The target is a plasmid stabilization system protein from Cyanobacteriota.

Target sequence: MTEKYQIIIQPAAQRAIEEAYLWFSNFSHRKARTWLEGLYKSILSLEKMPSRCSLAFENNFFDSEIRQLIYGKGRNSYRILFTIVDDTVQILFVRHAAQKPMIDESDEE

Starting binder: NEKEILKKIAKKLNIKSWEDLFKYAPEIYKIMKKKGKKKAKKIGKFLLRMVIKLGDEGWKEIQSQ

A model of the two together, with the target as the first chain:
Amino acid sequence: MTEKYQIIIQPAAQRAIEEAYLWFSNFSHRKARTWLEGLYKSILSLEKMPSRCSLAFENNFFDSEIRQLIYGKGRNSYRILFTIVDDTVQILFVRHAAQKPMIDESDEE
Amino acid sequence: NEKEILKKIAKKLNIKSWEDLFKYAPEIYKIMKKKGKKKAKKIGKFLLRMVIKLGDEGWKEIQSQ
């Protein structure tokens, strides 16, 4: 059993993080920095027990155990999408939680 | 061939990056389900592998040829 996972942030996830950061910066550079620091702390928490996080709707499309970690509260929360491969946590993408899921579970048969 | 199917869908939906792929995945899935649920899942698994293994180079690989 792996006790500490390596974190790999995929380029698409990094660009999504930067896009959100710039969005917050239009309102406040201080809020943007605080948001970014909290987001990275949440990502780093996945070094331990990443399988504690719930499976995401995106599993239906990717046919893989894609999990999500929710960062933030209310209408400004973000979904951190990741998967676990061997001893690594692969951070695939970051989406605003108010956006519709990529695949609806009601389409499942 | 998963690569060729993805190139056609990417062209149809004007998908230019992994970011676009994640954003439009529901539409992609609906198109692929019409070709068969098992095939749709294979393509999704192939995409995830390409993202993990190759990152942005994986996207270039899908668009090659």

All structures here are computed rather than measured, as is every verdict on whether a mutation helps binding, harms it or leaves it alone.

Problem: The starting minibinder is the first baseline. What happens on mutating its Gly44, in helix 3, to Ile?

Solution: The mutant ranks lower and is dropped. Gly44 only grazes target Phe61 and Phe62, and there may be no room for a branched side chain, though the mutant cannot be placed reliably enough to tell.

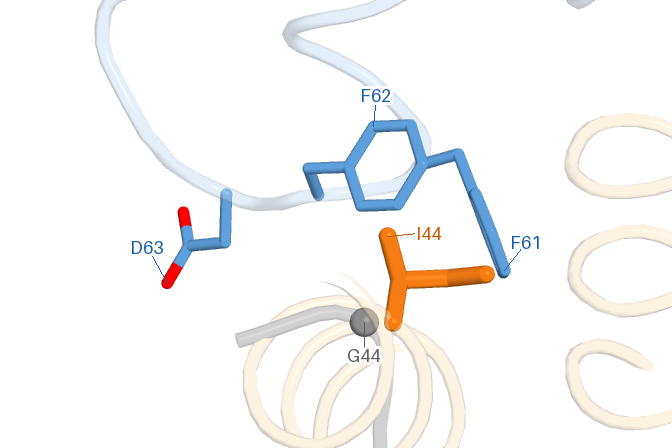
Gly44 to Ile, overlaid on the baseline pose near target Phe61, Phe62 and Asp63, with the old side chain gray, the new one orange and target residues blue. In every panel, a dashed line is a polar contact in that particular model; the text goes by what most predictions agree on, which may be fewer bonds.

Problem: How does Tyr29 to Phe, in binder helix 2, compare?

Solution: Predicted affinity holds about level, and the baseline keeps Tyr. Both rings pack against target Asn60 and Phe61, while only Tyr reaches Ile103. The hydroxyl therefore seems dispensable.

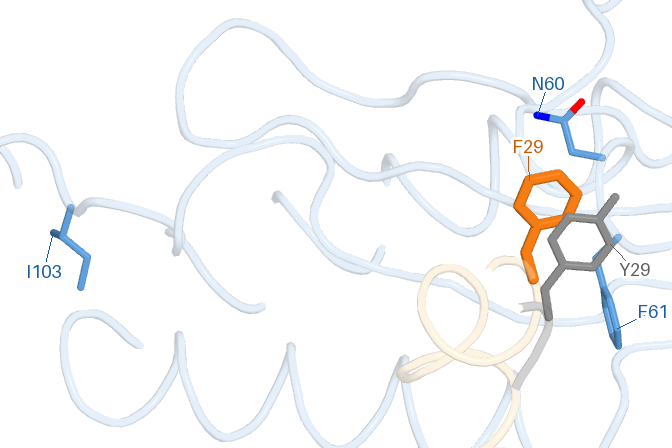
Tyr29 to Phe beside target Asn60, Phe61 and Ile103.

Problem: What follows from Phe22 to Leu, Lys23 to Arg and Lys33 to Arg in helix 2, with Lys45 to Ile in helix 3?

Solution: This mutant comes out behind in the prediction and is set aside. Binder Phe22 lies against target Phe62, Phe93 and Met102, Lys33 hydrogen-bonds to the backbone of target Asp107, and the other two lysines make only glancing contact. Losing the aromatic ring could matter, but the new pose is uncertain and no mutation is isolated.

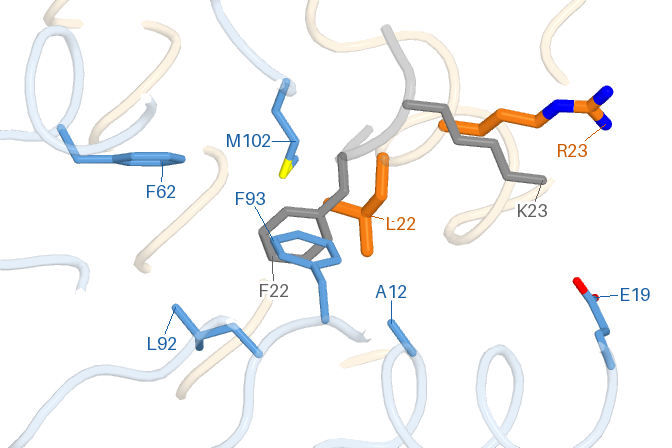
Phe22 to Leu and Lys23 to Arg near target Glu19, Phe62, Phe93 and Met102.

Problem: A mutant combines Tyr29 to Arg (helix 2), Leu47 to Tyr and Leu48 to Val (helix 3), and Asp56 to Thr (helix 4). Where does it rank?

Solution: It ranks lower, so the baseline stands. Binder Leu48 packs against target Phe62, Ile66 and Leu92, and Asp56 forms a salt bridge with target Arg15. Val has less reach and Thr has no charge. Either could hurt, as could the other mutations near target Phe61, but no dependable pose settles it.

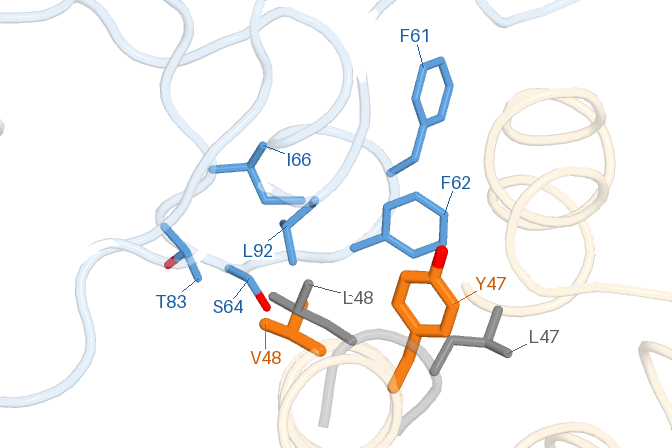
Leu48 to Val and Leu47 to Tyr near target Phe61, Phe62, Ile66 and Leu92.

Problem: What does Phe22 to Met do on its own?

Solution: The ranking is essentially unchanged, and Phe stays. Flexible, nonpolar Met might cover some of the surface that the ring meets on target Phe62, Phe93 and Met102, but its placement is too uncertain to confirm this.

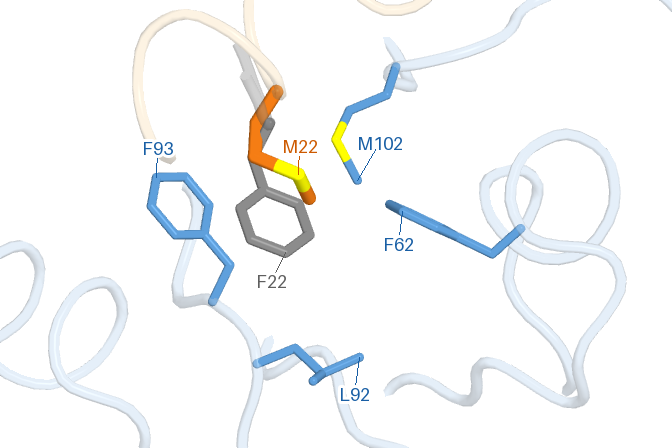
Phe22 to Met among target Phe62, Leu92, Phe93 and Met102.

Problem: How does the binder fare with Pro26 to Phe, in helix 2?

Solution: Predicted affinity falls, and Pro is retained. Pro26 rests on target Met102, whereas the mutant has no trustworthy pose, so the contacts do not explain the loss.

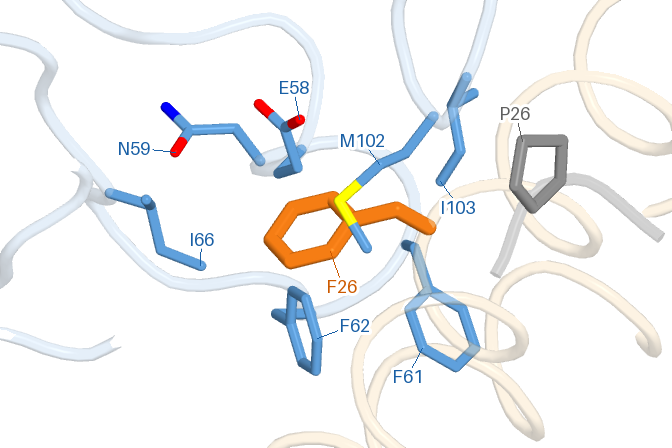
Pro26 to Phe, overlaid on the baseline pose near target Glu58, Phe61 and Met102.

Problem: What is the effect of Ala25 to Met, also in helix 2?

Solution: The mutant ranks higher and becomes the baseline. Ala25 touches target Phe61 and Met102, while Met25 lies against both Phe61 and Phe62. A long, pliable side chain probably suits these neighboring rings. The backbone of binder Phe22 also gains a hydrogen bond to target Arg95.

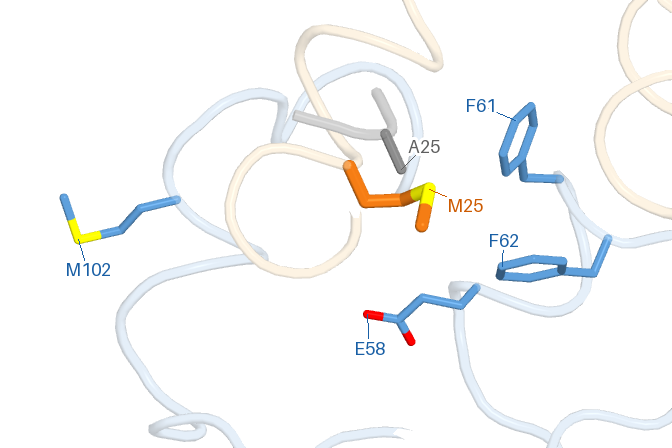
Ala25 to Met beside target Glu58, Phe61, Phe62 and Met102.

Problem: With Met25 in place, what comes of Val51 to Met, in helix 3?

Solution: Predicted affinity rises sharply, and Met51 is carried forward. Val51 only brushes target Gln10 and Leu92, but Met packs against Phe62 and Leu92. Binder Leu21 now meets target Phe61 and Phe62 as well, and binder Phe22 reaches target Leu81. The extra length appears to help a whole hydrophobic cluster settle together.

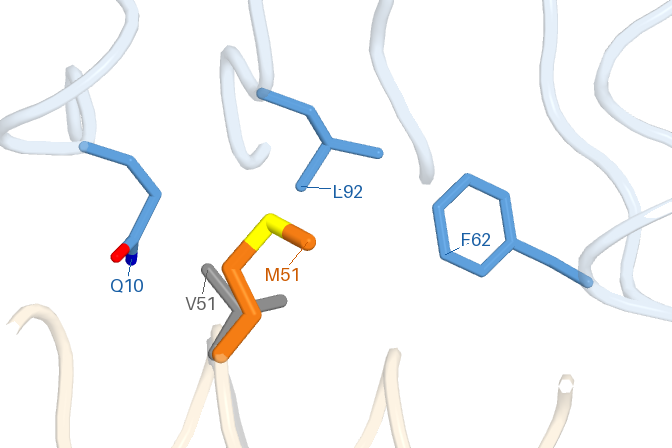
Val51 to Met near target Gln10, Phe62 and Leu92.

Problem: How does this baseline respond to Leu21 to Ala, in helix 2?

Solution: By the model, the mutant is less likely to bind, and Leu stays. Ala keeps none of leucine's packing against target Phe61 and Phe62. The Phe22 hydrogen bond to target Arg95 and the Met25 contact with target Glu58 also vanish, suggesting that Leu21 helps seat its helix.

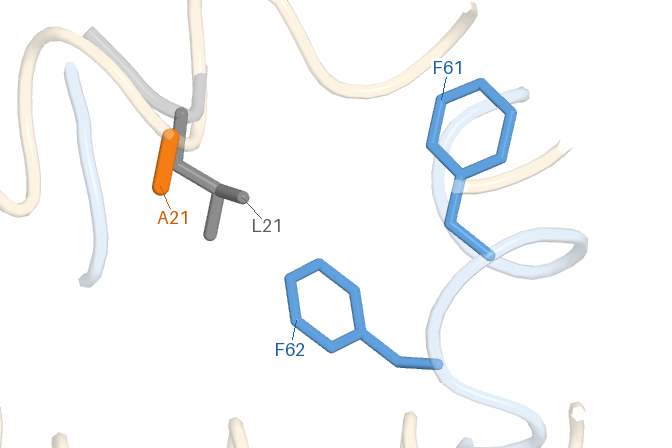
Leu21 to Ala beside target Phe61 and Phe62.

Problem: Where does Leu48 to Glu, in helix 3, leave the design?

Solution: It comes out far behind in the prediction and is discarded. Glu still touches target Phe62 and adds hydrogen bonds to Ser64 and the backbone of Asp63 and Ser64, but gives up leucine's packing with Ile66 and Leu92. Binder Leu21 and Phe22 also lose target Phe62. The new bonds apparently cannot repay the cost of putting a charge in a nonpolar patch.

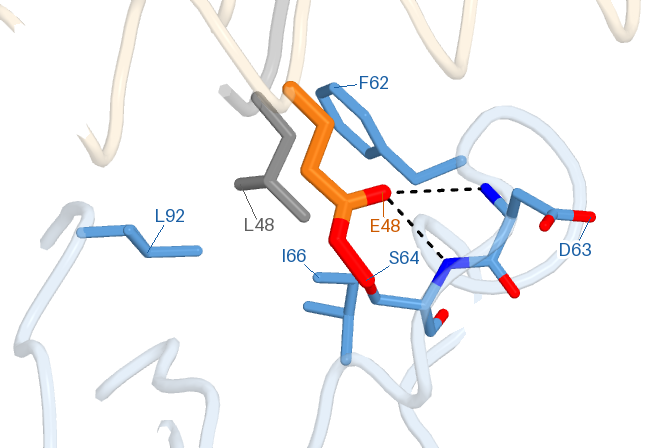
Leu48 to Glu among target Phe62, Asp63, Ser64, Ile66 and Leu92.

Problem: What about Ile52 to Glu, one helical turn along?

Solution: This mutant ranks far lower, so Ile remains. Ile52 packs against target Gln90, while Glu52 yields no reliable pose. Although Gln is polar, this spot may favor nonpolar bulk over a carboxylate that is costly to strip of water.

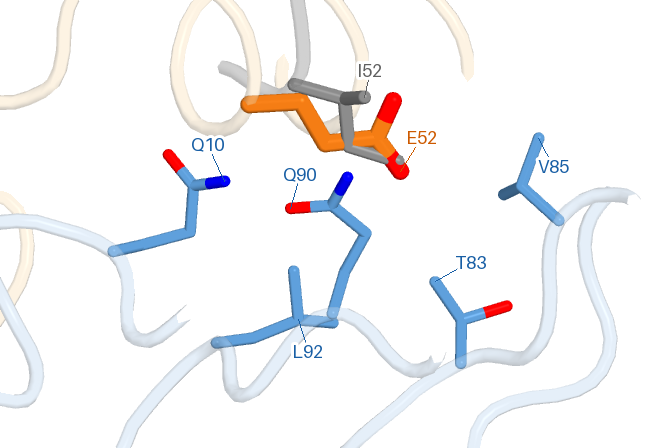
Ile52 to Glu near target Thr83, Val85, Gln90 and Leu92.

Problem: Consider Glu19 to Met (helix 2), Lys41 to Asn (helix 3), Gly55 to Gln (a loop) and Asp56 to Tyr (helix 4) together in the binder. What results?

Solution: Predicted affinity falls steeply, and none is kept. Binder Glu19 and Asp56 both form salt bridges with target Arg15, Lys41 leans on target Asp63, and Gly55 skims target Gln10. Removing both acidic partners of Arg15 is a plausible cause, but the mutations come together and the resulting pose is doubtful.

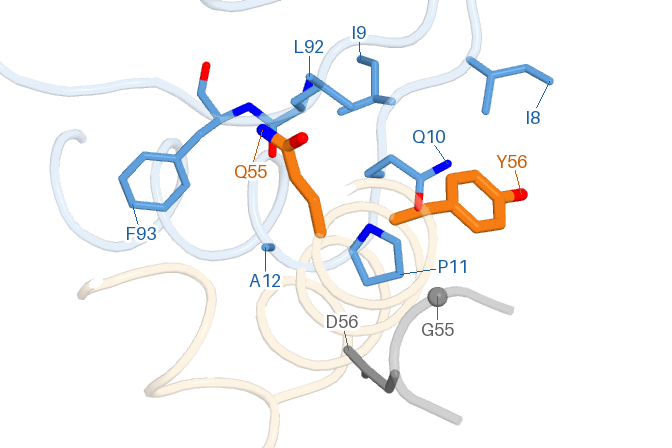
Asp56 to Tyr and Gly55 to Gln, overlaid on the baseline pose near target Gln10, Pro11 and Ala12.

Problem: Helix 2 receives Ile28 to Ser, Tyr29 to Lys, Lys30 to Asp and Lys33 to His. How does it do?

Solution: The model finds binding much less likely, and the baseline is unchanged. Ile28 and Tyr29 cover target Phe61, whereas neither original lysine holds a steady contact. Polar replacements may leave that ring poorly covered, though there is no credible pose to check.

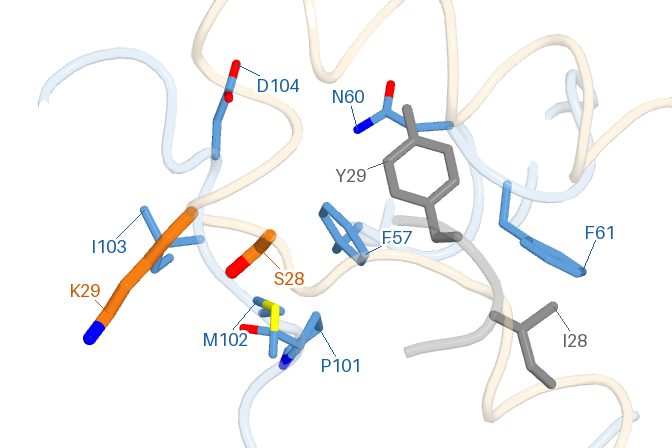
Ile28 to Ser and Tyr29 to Lys, overlaid on the baseline pose near target Phe57, Asn60 and Phe61.

Problem: What does Met25 to Ala do now that Met51 is present?

Solution: The mutant ranks far lower, and Met25 stays. Met packs against target Glu58, Phe61 and Phe62, while Ala makes no lasting contact. Binder Leu48 and Met51 also lose target Phe62, so Met25 seems to support the packing of both helices.

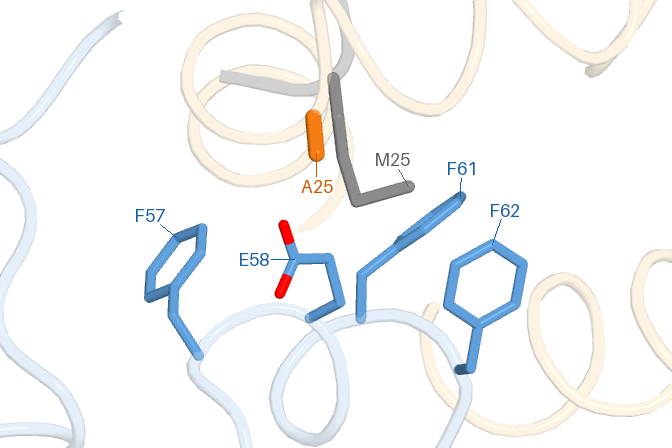
Met25 to Ala beside target Phe57, Glu58, Phe61 and Phe62.

Problem: What is the outcome of Lys11 to Gln in helix 1, with Phe22 to Met, Pro26 to Lys and Tyr29 to Phe in helix 2?

Solution: The combination lands far behind in the prediction and is dropped. Lys11 has no steady contact and Pro26 hardly any, but Phe22 now packs against target Phe62, Leu81, Leu92 and Phe93. Met22 and Phe29 were each about neutral earlier, so perhaps Lys26 fits badly or the Phe22 ring has become harder to replace. The uncertain pose leaves this open.

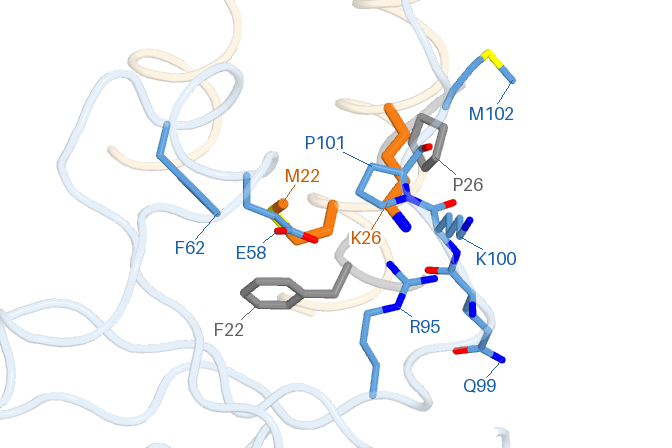
Phe22 to Met and Pro26 to Lys, overlaid on the baseline pose near target Phe62, Arg95 and Met102.

Problem: How does Met51 to Phe, in helix 3, compare with the baseline?

Solution: Predicted affinity drops a long way, and Met is retained. Phe keeps target Leu92 but trades Phe62 for Gln10 and Ala12. Although binder Ile52 gains target Leu92, Leu21 loses target Phe61 and Phe22 loses target Leu81. The rigid ring probably cannot follow the path that flexible Met takes.

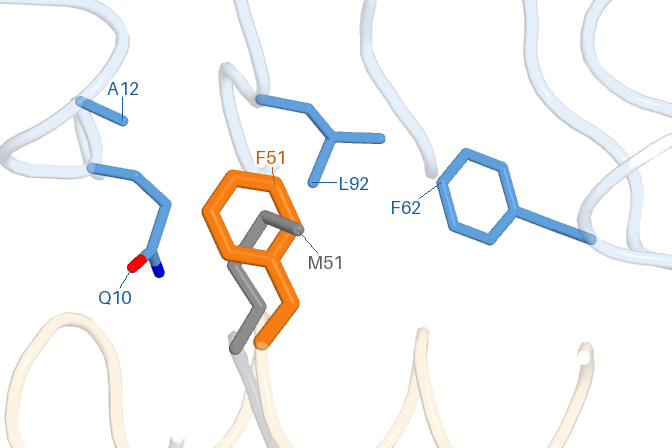
Met51 to Phe among target Gln10, Ala12, Phe62 and Leu92.

Problem: And Ile52 to His, at the next position?

Solution: It ranks far lower and is not adopted. His preserves the packing with target Gln90 and adds a hydrogen bond to Thr83. However, binder Met51 shifts from target Phe62 to Gln10, and Leu21 loses target Phe61. Together with the Glu result, this suggests that position 52 prefers a nonpolar side chain.

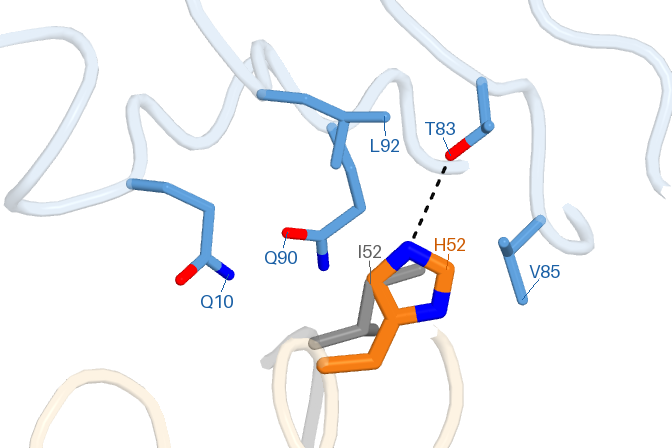
Ile52 to His near target Gln10, Thr83, Gln90 and Leu92.

Problem: What follows from Pro26 to Tyr, Tyr29 to Phe and Lys33 to Glu in helix 2, with Lys39 to Met in helix 3?

Solution: The mutant comes out ahead in the prediction, and all four mutations are kept. Where Pro26 just grazes target Met102, Tyr26 packs against Phe61. Phe29 keeps target Phe61 but loses Asn60, and positions 33 and 39 have no steady contact before or after. Elsewhere, Met25 gains target Phe57, Ile52 gains target Leu92, Met51 exchanges target Phe62 for Gln10, and binder Leu21 and Leu47 let go of target Phe61. Aromatic packing around that ring may explain the gain, but no single mutation can be credited, especially as Phe at position 26 ranked lower in the starting design.

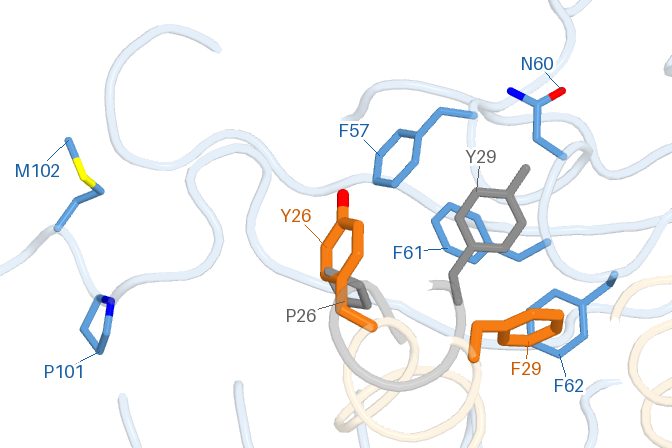
Tyr29 to Phe and Pro26 to Tyr near target Phe57, Asn60, Phe61 and Met102.

This last mutant is the best design overall, ranking far above the start in the prediction. It carries Ala25 to Met, Pro26 to Tyr, Tyr29 to Phe, Lys33 to Glu, Lys39 to Met and Val51 to Met, and its interface is modelled with confidence.

Final binder: NEKEILKKIAKKLNIKSWEDLFKYMYEIFKIMEKKGKKMAKKIGKFLLRMMIKLGDEGWKEIQSQ

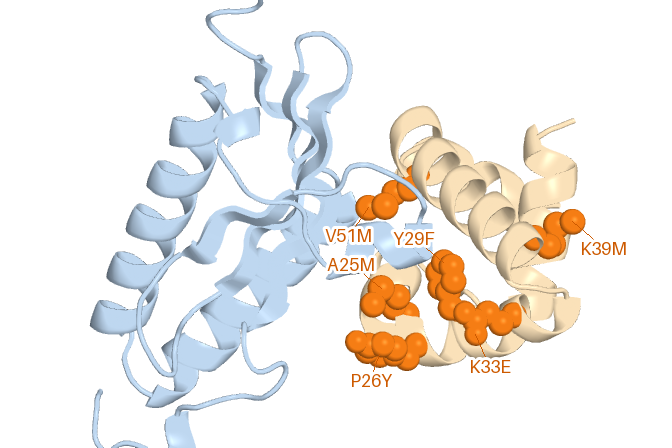
The final complex, with the target pale blue, the binder pale orange and side chains that differ from the start as orange spheres.

The predictions favor a binder that covers target Phe61, Phe62, Leu92 and Phe93 with nonpolar side chains from helices 2 and 3. The clearest gains come from long, flexible Met at binder positions 25 and 51. Leu21, Leu48 and Ile52 support them, as does Phe22, where Met was tolerated in the starting design. Tyr or Phe at 29 suits target Phe61, while Tyr26 is supported only as part of a combination. At the edge, acidic binder residues 19 and 56 pair with target Arg15 and seem worth keeping, although neither was mutated alone.

The predictions disfavor shrinking positions 21 or 25 to Ala, placing bulky Ile at 44, and using short Val or rigid Phe at 51. They also weigh against Glu at 48 and Glu or His at 52, even where the polar side chain gains hydrogen bonds.